Side-chain recognition between a minibinder and endoribonuclease YbeY

The site considered here on endoribonuclease YbeY mixes aromatic rings with acidic and basic side chains, spread over strands, helices and loops. A binder must cover the nonpolar surfaces while leaving each nearby charge either a partner or access to water. This ranked series of variants follows a helical minibinder of 80 residues against that surface.

The target sequence is: MRIDITVDKEFKKSLSVPWLRAIARRILIAQCAEASSEVGIYITGQDKIRELNRVYRKKDCPTDVLSFSFFVKEASADATTHPDFPPALNGGINLGEVVISLPQAEIQAAEYGHSLKRELARLLIHGIMHLLGFDHEIEADAVIMEDRELQILKTLESELS

The starting binder sequence is: SESMLQKFQKRKLRAAKKVVKKDPELRALIDKYLAKKEVANEELFEILKKLSKREFKKLKKRIDPEDKAELRIFLYVELR

The predicted pose of the binder on its target:
């Protein structure tokens, strides 16, 4: 399991990359991701996440988390006819990228009365669930997704203080 | 007044030119796109597809860490 973490320069002192990688790995395992899976995590600010939201989602507003699924449907089965960008090791799956606004996570942690680590874990769980194809278009699915997010978060609580 | 996307695209084109040593046609195409006021996502993607696996690996080593995530996002969108 490969977890590529990118943190913008201005935020590198604000969190531990080893901690973030460990949390992301536990989330992927809890969500039954394949052992050869790859995922990217990008920690950035308000301006960058807004630009990504506008360019790729056609929404010109700030957000807290974006998910860019890299999962290629069954119709694209032959890697030799496509550029190797970025290849999954050992035949695993590149799940895509989760982008998190650190400033927005800080605001939300303060509003909810919990640690930044807890808010980052919550946003990561949500973003990774979207990469794995979970969707809450239907209200019943949204309730199940939220309950699953809370259960995973509880398994992480010793790491979130 | 150049958008964050245009700055990203031009940085990637400049990095691509630095790793392409023995393909004058590809180097000329990169220069043509760099001379434009606005580069389309499809134009950057065309250049990236023309890189060898070795050249693309060198490209990834030459770019800023912050651009690595944006490059993955860019490639995801263009491959869909």
């Amino acid at each position: 399991m490969r977890i590529d973490i990118t943190v913008d320069k201005e935020f590198k002192k604000s969190l531990s990359v080893p901690w973030l990688r460990a949390i992301a790995r536990r989330i992927l395992i809890a969500q039954c991701a394949e052992a050869s899976s790859e995922v990217g995590i990008y920690i950035t600010g308000q301006d960058k996440i807004r630009e990504l939201n506008r360019v790729y989602r056609k929404k010109d507003c700030p957000t807290d988390v974006l998910s860019f699924s890299f999962f290629v449907k069954e119709a694209s089965a032959d890697a030799t006819t496509h550029p190797d960008f970025p290849p999954a090791l050992n035949g695993g799956i590149n799940l895509g990228e989760v982008v998190i606004s650190l400033p927005q996570a800080e605001i939300q942690a303060a509003e909810y009365g919990h640690s930044l680590k807890r808010e980052l874990a919550r946003l990561l769980i949500h973003g990774i669930m979207h990469l794995l194809g979970f969707d809450h278009e239907i209200e019943a699915d949204a309730v199940i997704m939220e309950d699953r997010e809370l259960q995973i978060l509880k398994t992480l609580e010793s790491e979130l203080s | 007044s150049e958008s964050m996307l245009q700055k990203f695209q031009k940085r990637k084109l400049r990095a691509a030119k630095k790793v392409v040593k023995k393909d004058p046609e590809l180097r000329a195409l990169i220069d043509k796109y760099l001379a434009k006021k606005e580069v389309a996502n499809e134009e950057l993607f065309e250049i990236l597809k023309k890189l060898s696996k070795r050249e693309f690996k060198k490209l990834k080593k030459r770019i800023d860490p912050e651009d690595k995530a944006e490059l993955r996002i860019f490639l995801y969108v263009e491959l869909r």

All structures and binding changes are computed rather than measured, and reflect how a model judges each variant's interface.

In the starting design, helix 5 supplies most of the contact. Binder E66 lies against target D8 and K9, binder A69 rests on target T6 and Y42, and binder E70 and R72 form salt bridges with target K48 and E97, respectively. Further along, binder I73, Y76, V77 and L79 meet an aromatic surface made of target Y56, F68 and F70. On helix 1, binder M4 and L5 lean on the target helix bearing D47, E51 and V55, while binder F45, L48, F56 and L75 gather around F85 in a target loop. This design is the first running best.

Introducing E70I into the binder sharply lowers its predicted affinity for the target. The glutamate on helix 5 pairs with target K48, and with isoleucine in its place the binder cannot be positioned reliably. A branched hydrocarbon offers nothing to the lysine's charge, so the missing salt bridge is a likely cause. E70 stays.

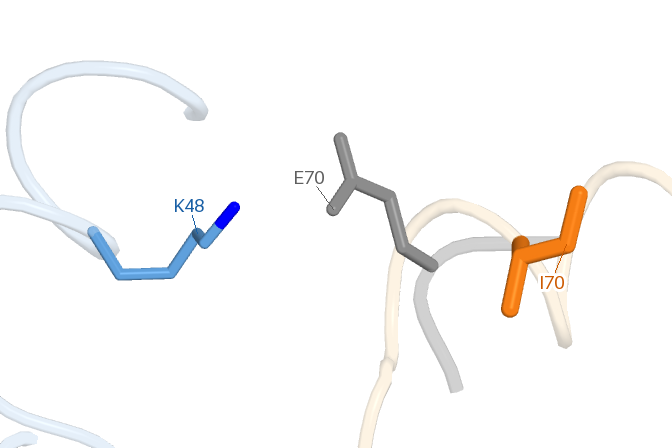
Binder edit E70I, laid onto the earlier design's pose beside target K48, with the old side chain gray, the new one orange and the target blue. Here and below, any dashes link polar atoms that lie close in one sampled model; the description keeps to bonds found in a majority of the models.

The complex formed by the target and the binder bearing F45V and E66D is predicted to be looser than with the running best. Binder F45, on helix 3, rests against target F85, while binder E66 touches target D8 and hydrogen bonds to the backbone of target K9. Neither shorter replacement holds a steady contact. The binder shifts, bringing its R72 and Y76 onto target F85, while its L5 leaves target V55 and its F56 leaves target F85. Lost reach may explain the decline, but the two effects cannot be separated. Both edits are dropped.

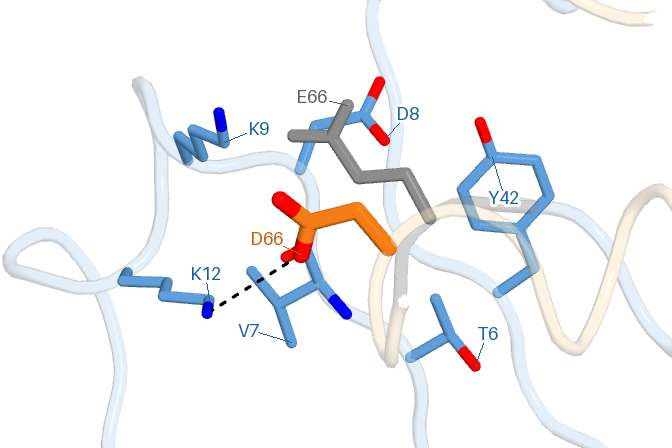
Binder edit E66D, with target residues including D8, K9 and K12.

E66N leaves the design a much weaker binder in the prediction. The original glutamate bonds to the backbone of target K9 but sits close to the like charge of target D8. Asparagine removes that repulsion, yet no dependable binding arrangement emerges. Since aspartate and asparagine are both one carbon shorter than glutamate, length may matter more here than relief of the charge conflict. E66 is retained.

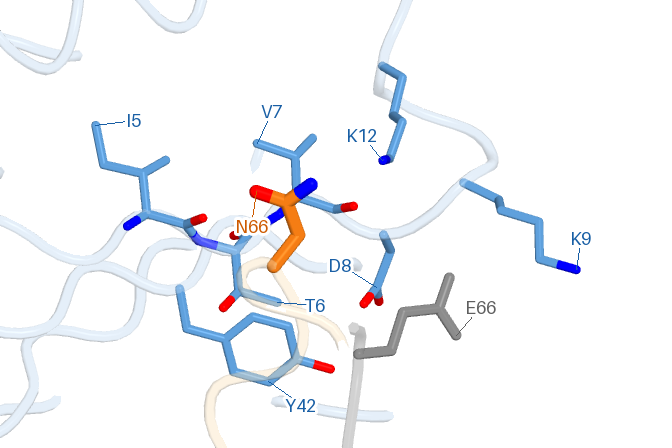
Binder edit E66N, laid onto the earlier design's pose near target T6, D8, K9 and Y42.

With L5H, this binder is predicted to grip the target far better. Leucine on helix 1 touches only target V55. Histidine keeps that contact, extends to target E51 and Y56, and makes a backbone hydrogen bond with E51. Its flat, polar ring plausibly suits a patch where an acid adjoins nonpolar side chains. This variant becomes the running best.

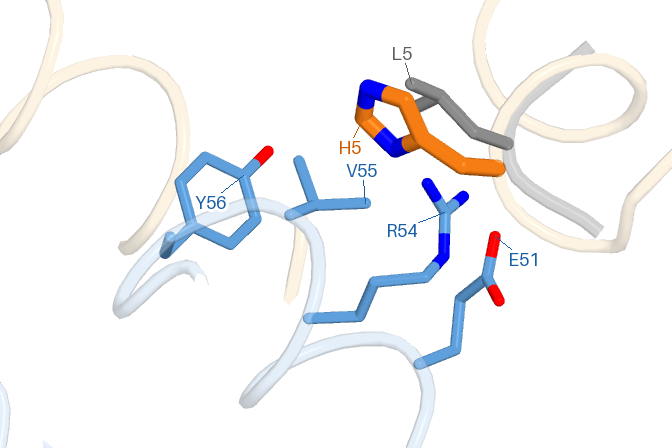
Binder edit L5H, with target E51, R54, V55 and Y56.

Taken as a pair, L51Q and A69Y give a variant expected to bind much less tightly than the running best. Binder L51, in a loop, makes a backbone hydrogen bond with target H82, and binder A69 lies on the target's strand residues T6 and Y42. After the edits, the binder's placement is uncertain. Tyrosine may be too large for a space that fits a methyl group, although the glutamine could also contribute. Neither is kept.

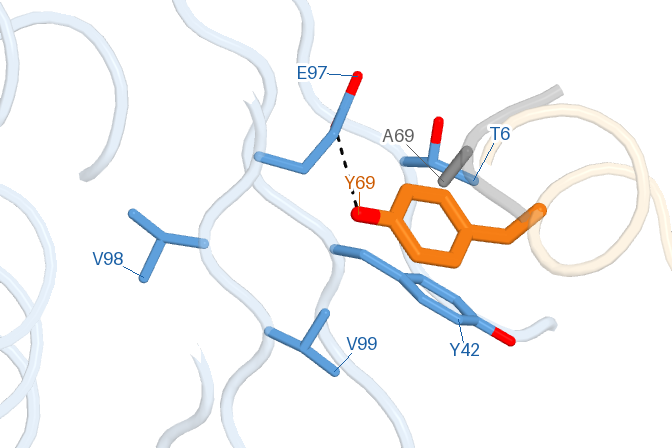
Binder edit A69Y, with target residues including T6, Y42, E97 and V99.

As for M4R with F74Y, the binder ends up binding far worse in the model. Binder M4 lies across target D47, K48 and E51, and binder F74 touches target Y56 in the running best. The variant has no trustworthy pose. Arginine might pair with the acids but would also approach the lysine, while tyrosine adds a hydroxyl that is costly to bury. Either could be responsible, and both are set aside.

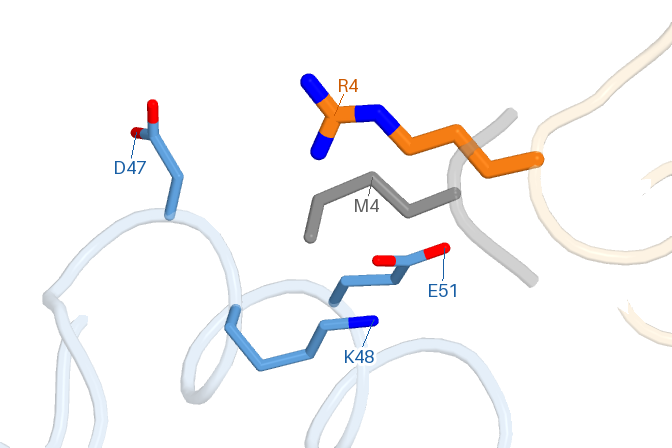
Binder edit M4R, with target D47, K48 and E51.

Introducing R80L into the binder greatly lowers its computed affinity. The arginine at the end of the binder only grazes target F71, yet with leucine the model cannot settle on a complex. So light a contact does not explain the loss, though the chain end may prefer a polar side chain. R80 stays.

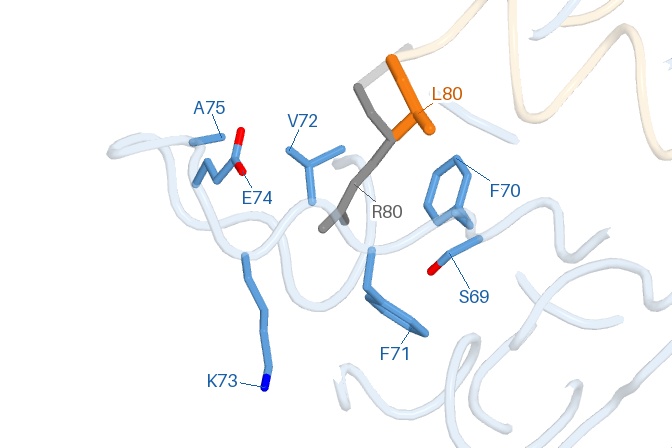
Binder edit R80L, with the target stretch from S69 to A75.

The complex formed by the target and the binder bearing D64S is predicted to be tighter than with the running best. Neither aspartate nor serine at this binder loop position holds a steady contact with the target. Elsewhere, binder K49 comes to rest on target F85. The benefit appears indirect, perhaps arising from altered charge or geometry in the loop leading into helix 5. D64S joins L5H in the running best.

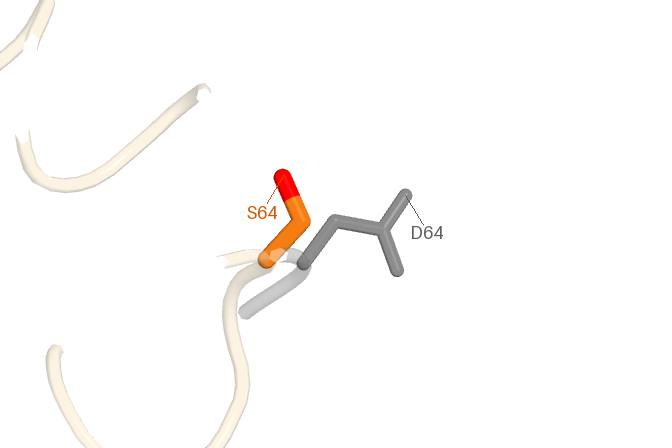
Binder edit D64S, with no target residue close enough to be drawn.

K50R and Y76V together leave the design a stronger predicted binder. Binder position 50, on helix 3, has no lasting target contact with either side chain. Binder Y76 lies against target F70, P86 and N94 and hydrogen bonds to N94, whereas valine nestles against target F68, F70 and G96. Binder E70 also gains packing against target K48. A compact side chain may let helix 5 seat more closely, although this variant alone cannot divide the credit. Both edits are carried forward.

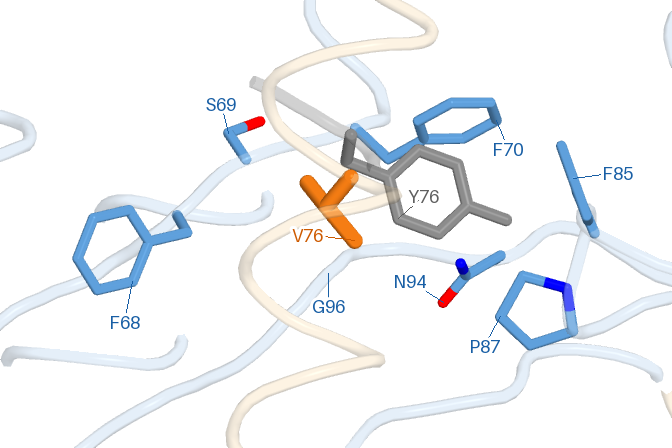
Binder edit Y76V, with target residues including F68, F70, N94 and G96.

With V76Y, this binder grips the target worse in the prediction. The restored tyrosine touches target S69 and F70 and bonds to the S69 backbone, but gives up valine's contacts with target F68 and G96. Binder F74 regains target Y56, while binder E70 loses its packing on target K48 and binder R80 loses its own bond to the target S69 backbone. Because binder R50 remains in place, this reversal isolates position 76 and supports the inference that valine fits better. V76 stays.

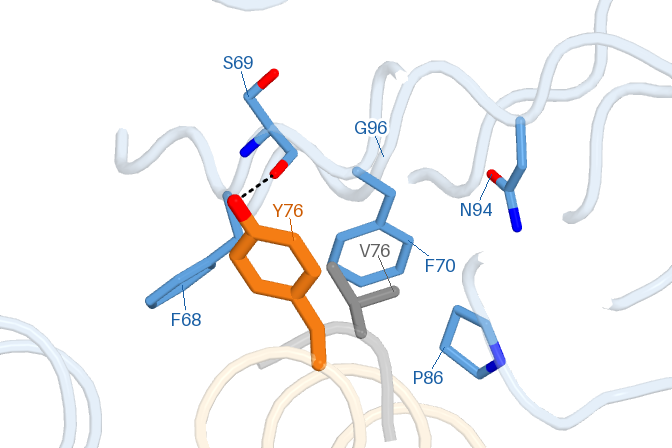
Binder edit V76Y, with target residues including F68, S69, F70 and G96.

Taken alone, the F74K variant is expected to bind far less tightly than the running best. Binder F74 now only brushes target Y56, but with lysine there the complex becomes poorly defined. That faint contact hardly accounts for the result. The ring may instead help hold helix 5 against the rest of the binder, a role that a charged chain would fill badly. The edit is dropped.

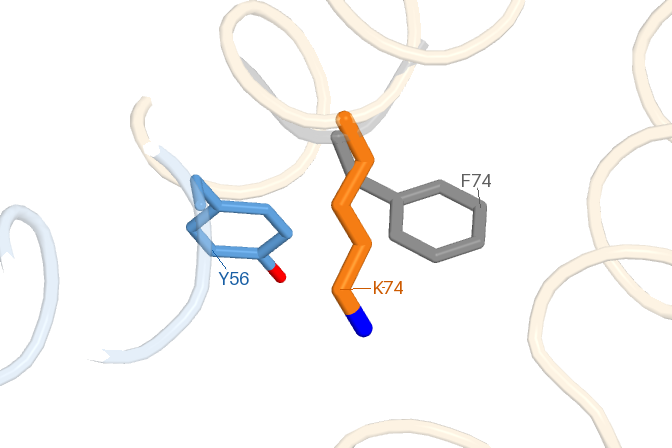
Binder edit F74K, with target Y56.

As for L79W, the binder ends up with much poorer predicted binding. Leucine near the end of helix 5 lies against target F70 and F85. Tryptophan keeps both partners and adds target P86, so lost contact is not the explanation. The large, rigid ring may be awkward to accommodate among these loop residues, and touching more of the target need not mean fitting it better. L79 is retained.

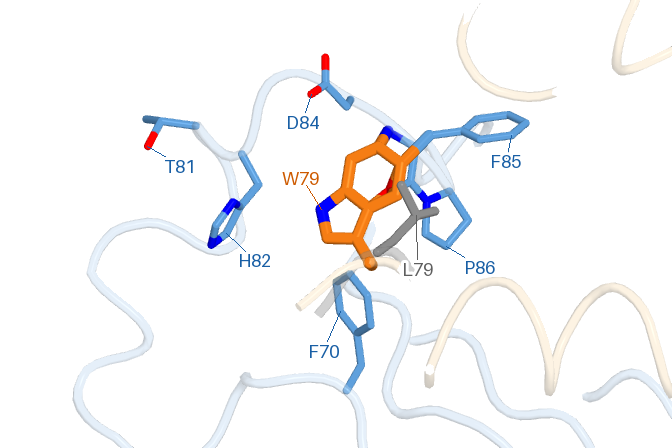
Binder edit L79W, with target residues including F70, F85 and P86.

Introducing K53L into the binder steeply lowers its modelled affinity. Binder K53, on helix 4, pairs with target D84 in the starting design, but has no stable target contact in the running best, and leucine makes none either. Binder H5 recovers a contact with target Y56, while binder E70 loses its packing against target K48. These small changes leave the size of the loss unexplained, though removing a positive charge near target D84 could contribute. K53 stays.

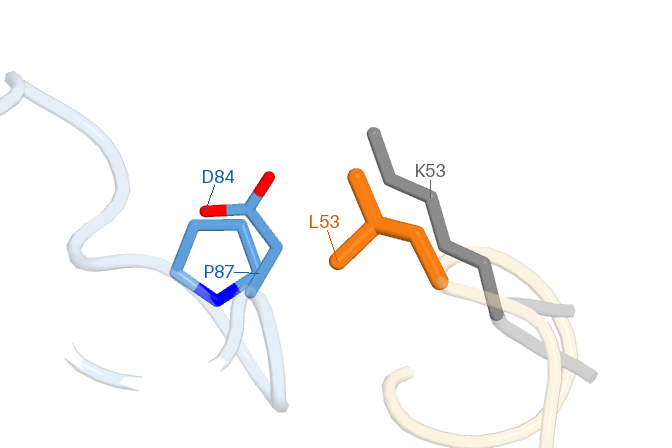
Binder edit K53L, with target D84 and P87.

The complex formed by the target and the binder bearing L79M is predicted to be about as tight as with the running best. Methionine covers target F70 and F85 as leucine does, and binder I73 picks up target V99. Set beside the tryptophan result, this suggests that the position accepts a nonpolar chain of moderate size. With no clear gain, the running best keeps leucine.

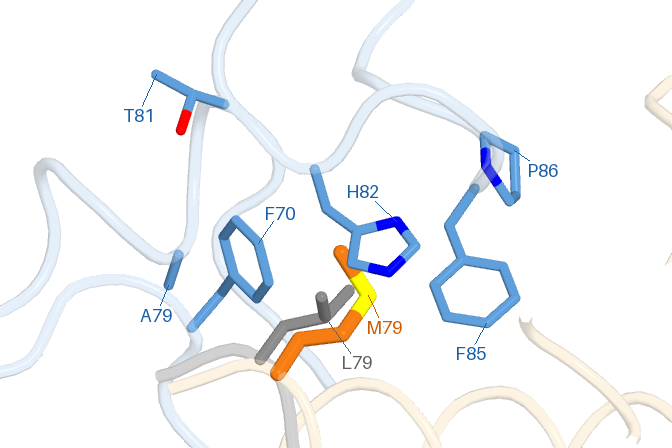
Binder edit L79M, with target residues including F70, H82, F85 and P86.

N41S leaves the design a weaker binder in the model. Asparagine on helix 3 just reaches target V55 and Y56, whereas the shorter serine makes no persistent contact. Binder E70 again loses its packing against target K48. The asparagine may help seat the edge of the interface despite its light touch, and it is retained.

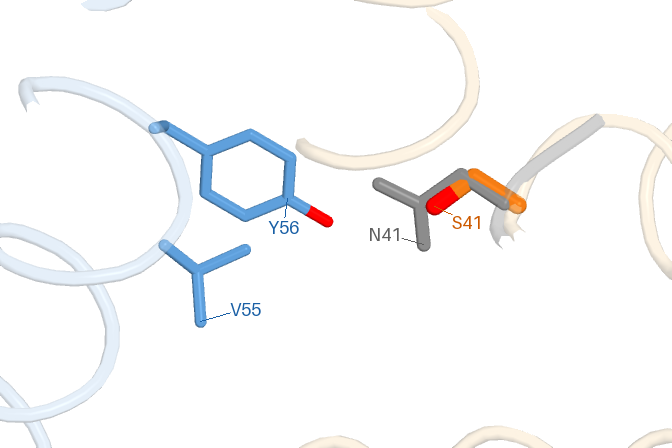
Binder edit N41S, with target V55 and Y56.

With N41K and K57R, this binder is predicted to grip the target far worse. Lysine at binder position 41 skims target V55 and Y56 much as asparagine does, and binder position 57, on helix 4, has no steady partner before or after. The packing of binder E70 on target K48 is lost once more. Together with the serine result, this hints at a preference for asparagine, but K57R may share the blame and the contacts do not explain so large a drop. Neither edit is kept.

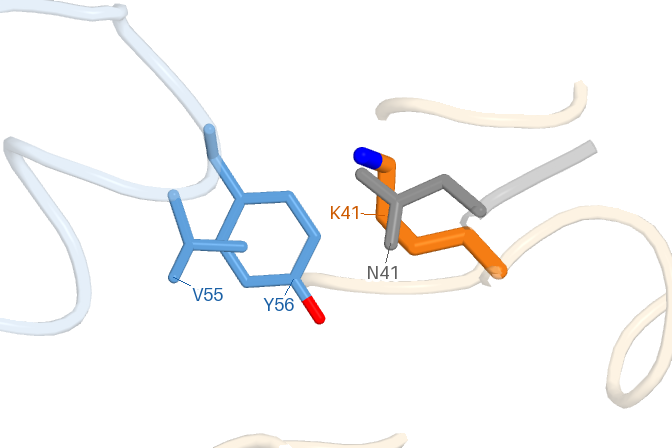
Binder edit N41K, with target V55 and Y56.

Taken alone, the F45M variant is expected to bind about as tightly as the running best. Binder F45 is by now only in glancing contact with target F85, and methionine has no consistent target partner. Binder L79 also slips off target F70, at no evident cost. The ring at position 45 seems dispensable in this setting, but replacing it brings no advantage, so the running best is unchanged.

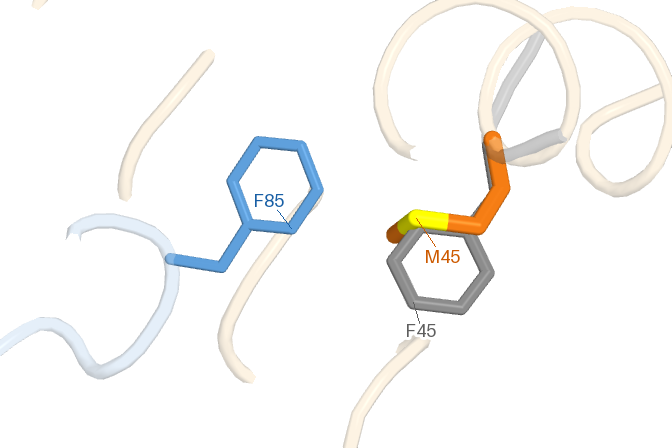
Binder edit F45M, with target F85.

The best design overall carries L5H, K50R, D64S and Y76V. Its predicted binding is far better than that of the start, and its interface is modelled with confidence.

Its sequence is: SESMHQKFQKRKLRAAKKVVKKDPELRALIDKYLAKKEVANEELFEILKRLSKREFKKLKKRISPEDKAELRIFLVVELR

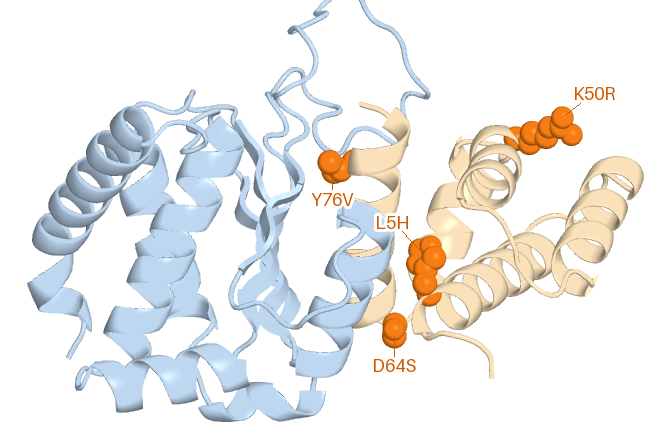
The whole final complex, with the target pale blue, the binder pale orange and the side chains that differ from the start shown as orange spheres.

Against this target, the predictions favor a binder whose helix 5 combines charged residues at one end with well-fitted nonpolar residues at the other. Binder E66 reaches the backbone of target K9, and binder E70 and R72 pair with target K48 and E97. A small binder A69 sits on the target's strands, while binder I73, V76 and V77 cover target Y56, F68 and F70. Leucine or methionine at binder position 79 meets target F70 and F85, with binder L48 and K49 also resting on F85. On helix 1, binder M4 and a polar ring at H5 suit the target helix around E51. Away from the main contacts, the predictions favor serine over aspartate at binder position 64, along with keeping binder N41, K53, F74 and R80.

They disfavor shortening binder E66, replacing the charges at binder positions 53, 70 or 80 with hydrocarbon, putting lysine at 74, and placing bulky aromatic rings at 76 or 79, and possibly at 69.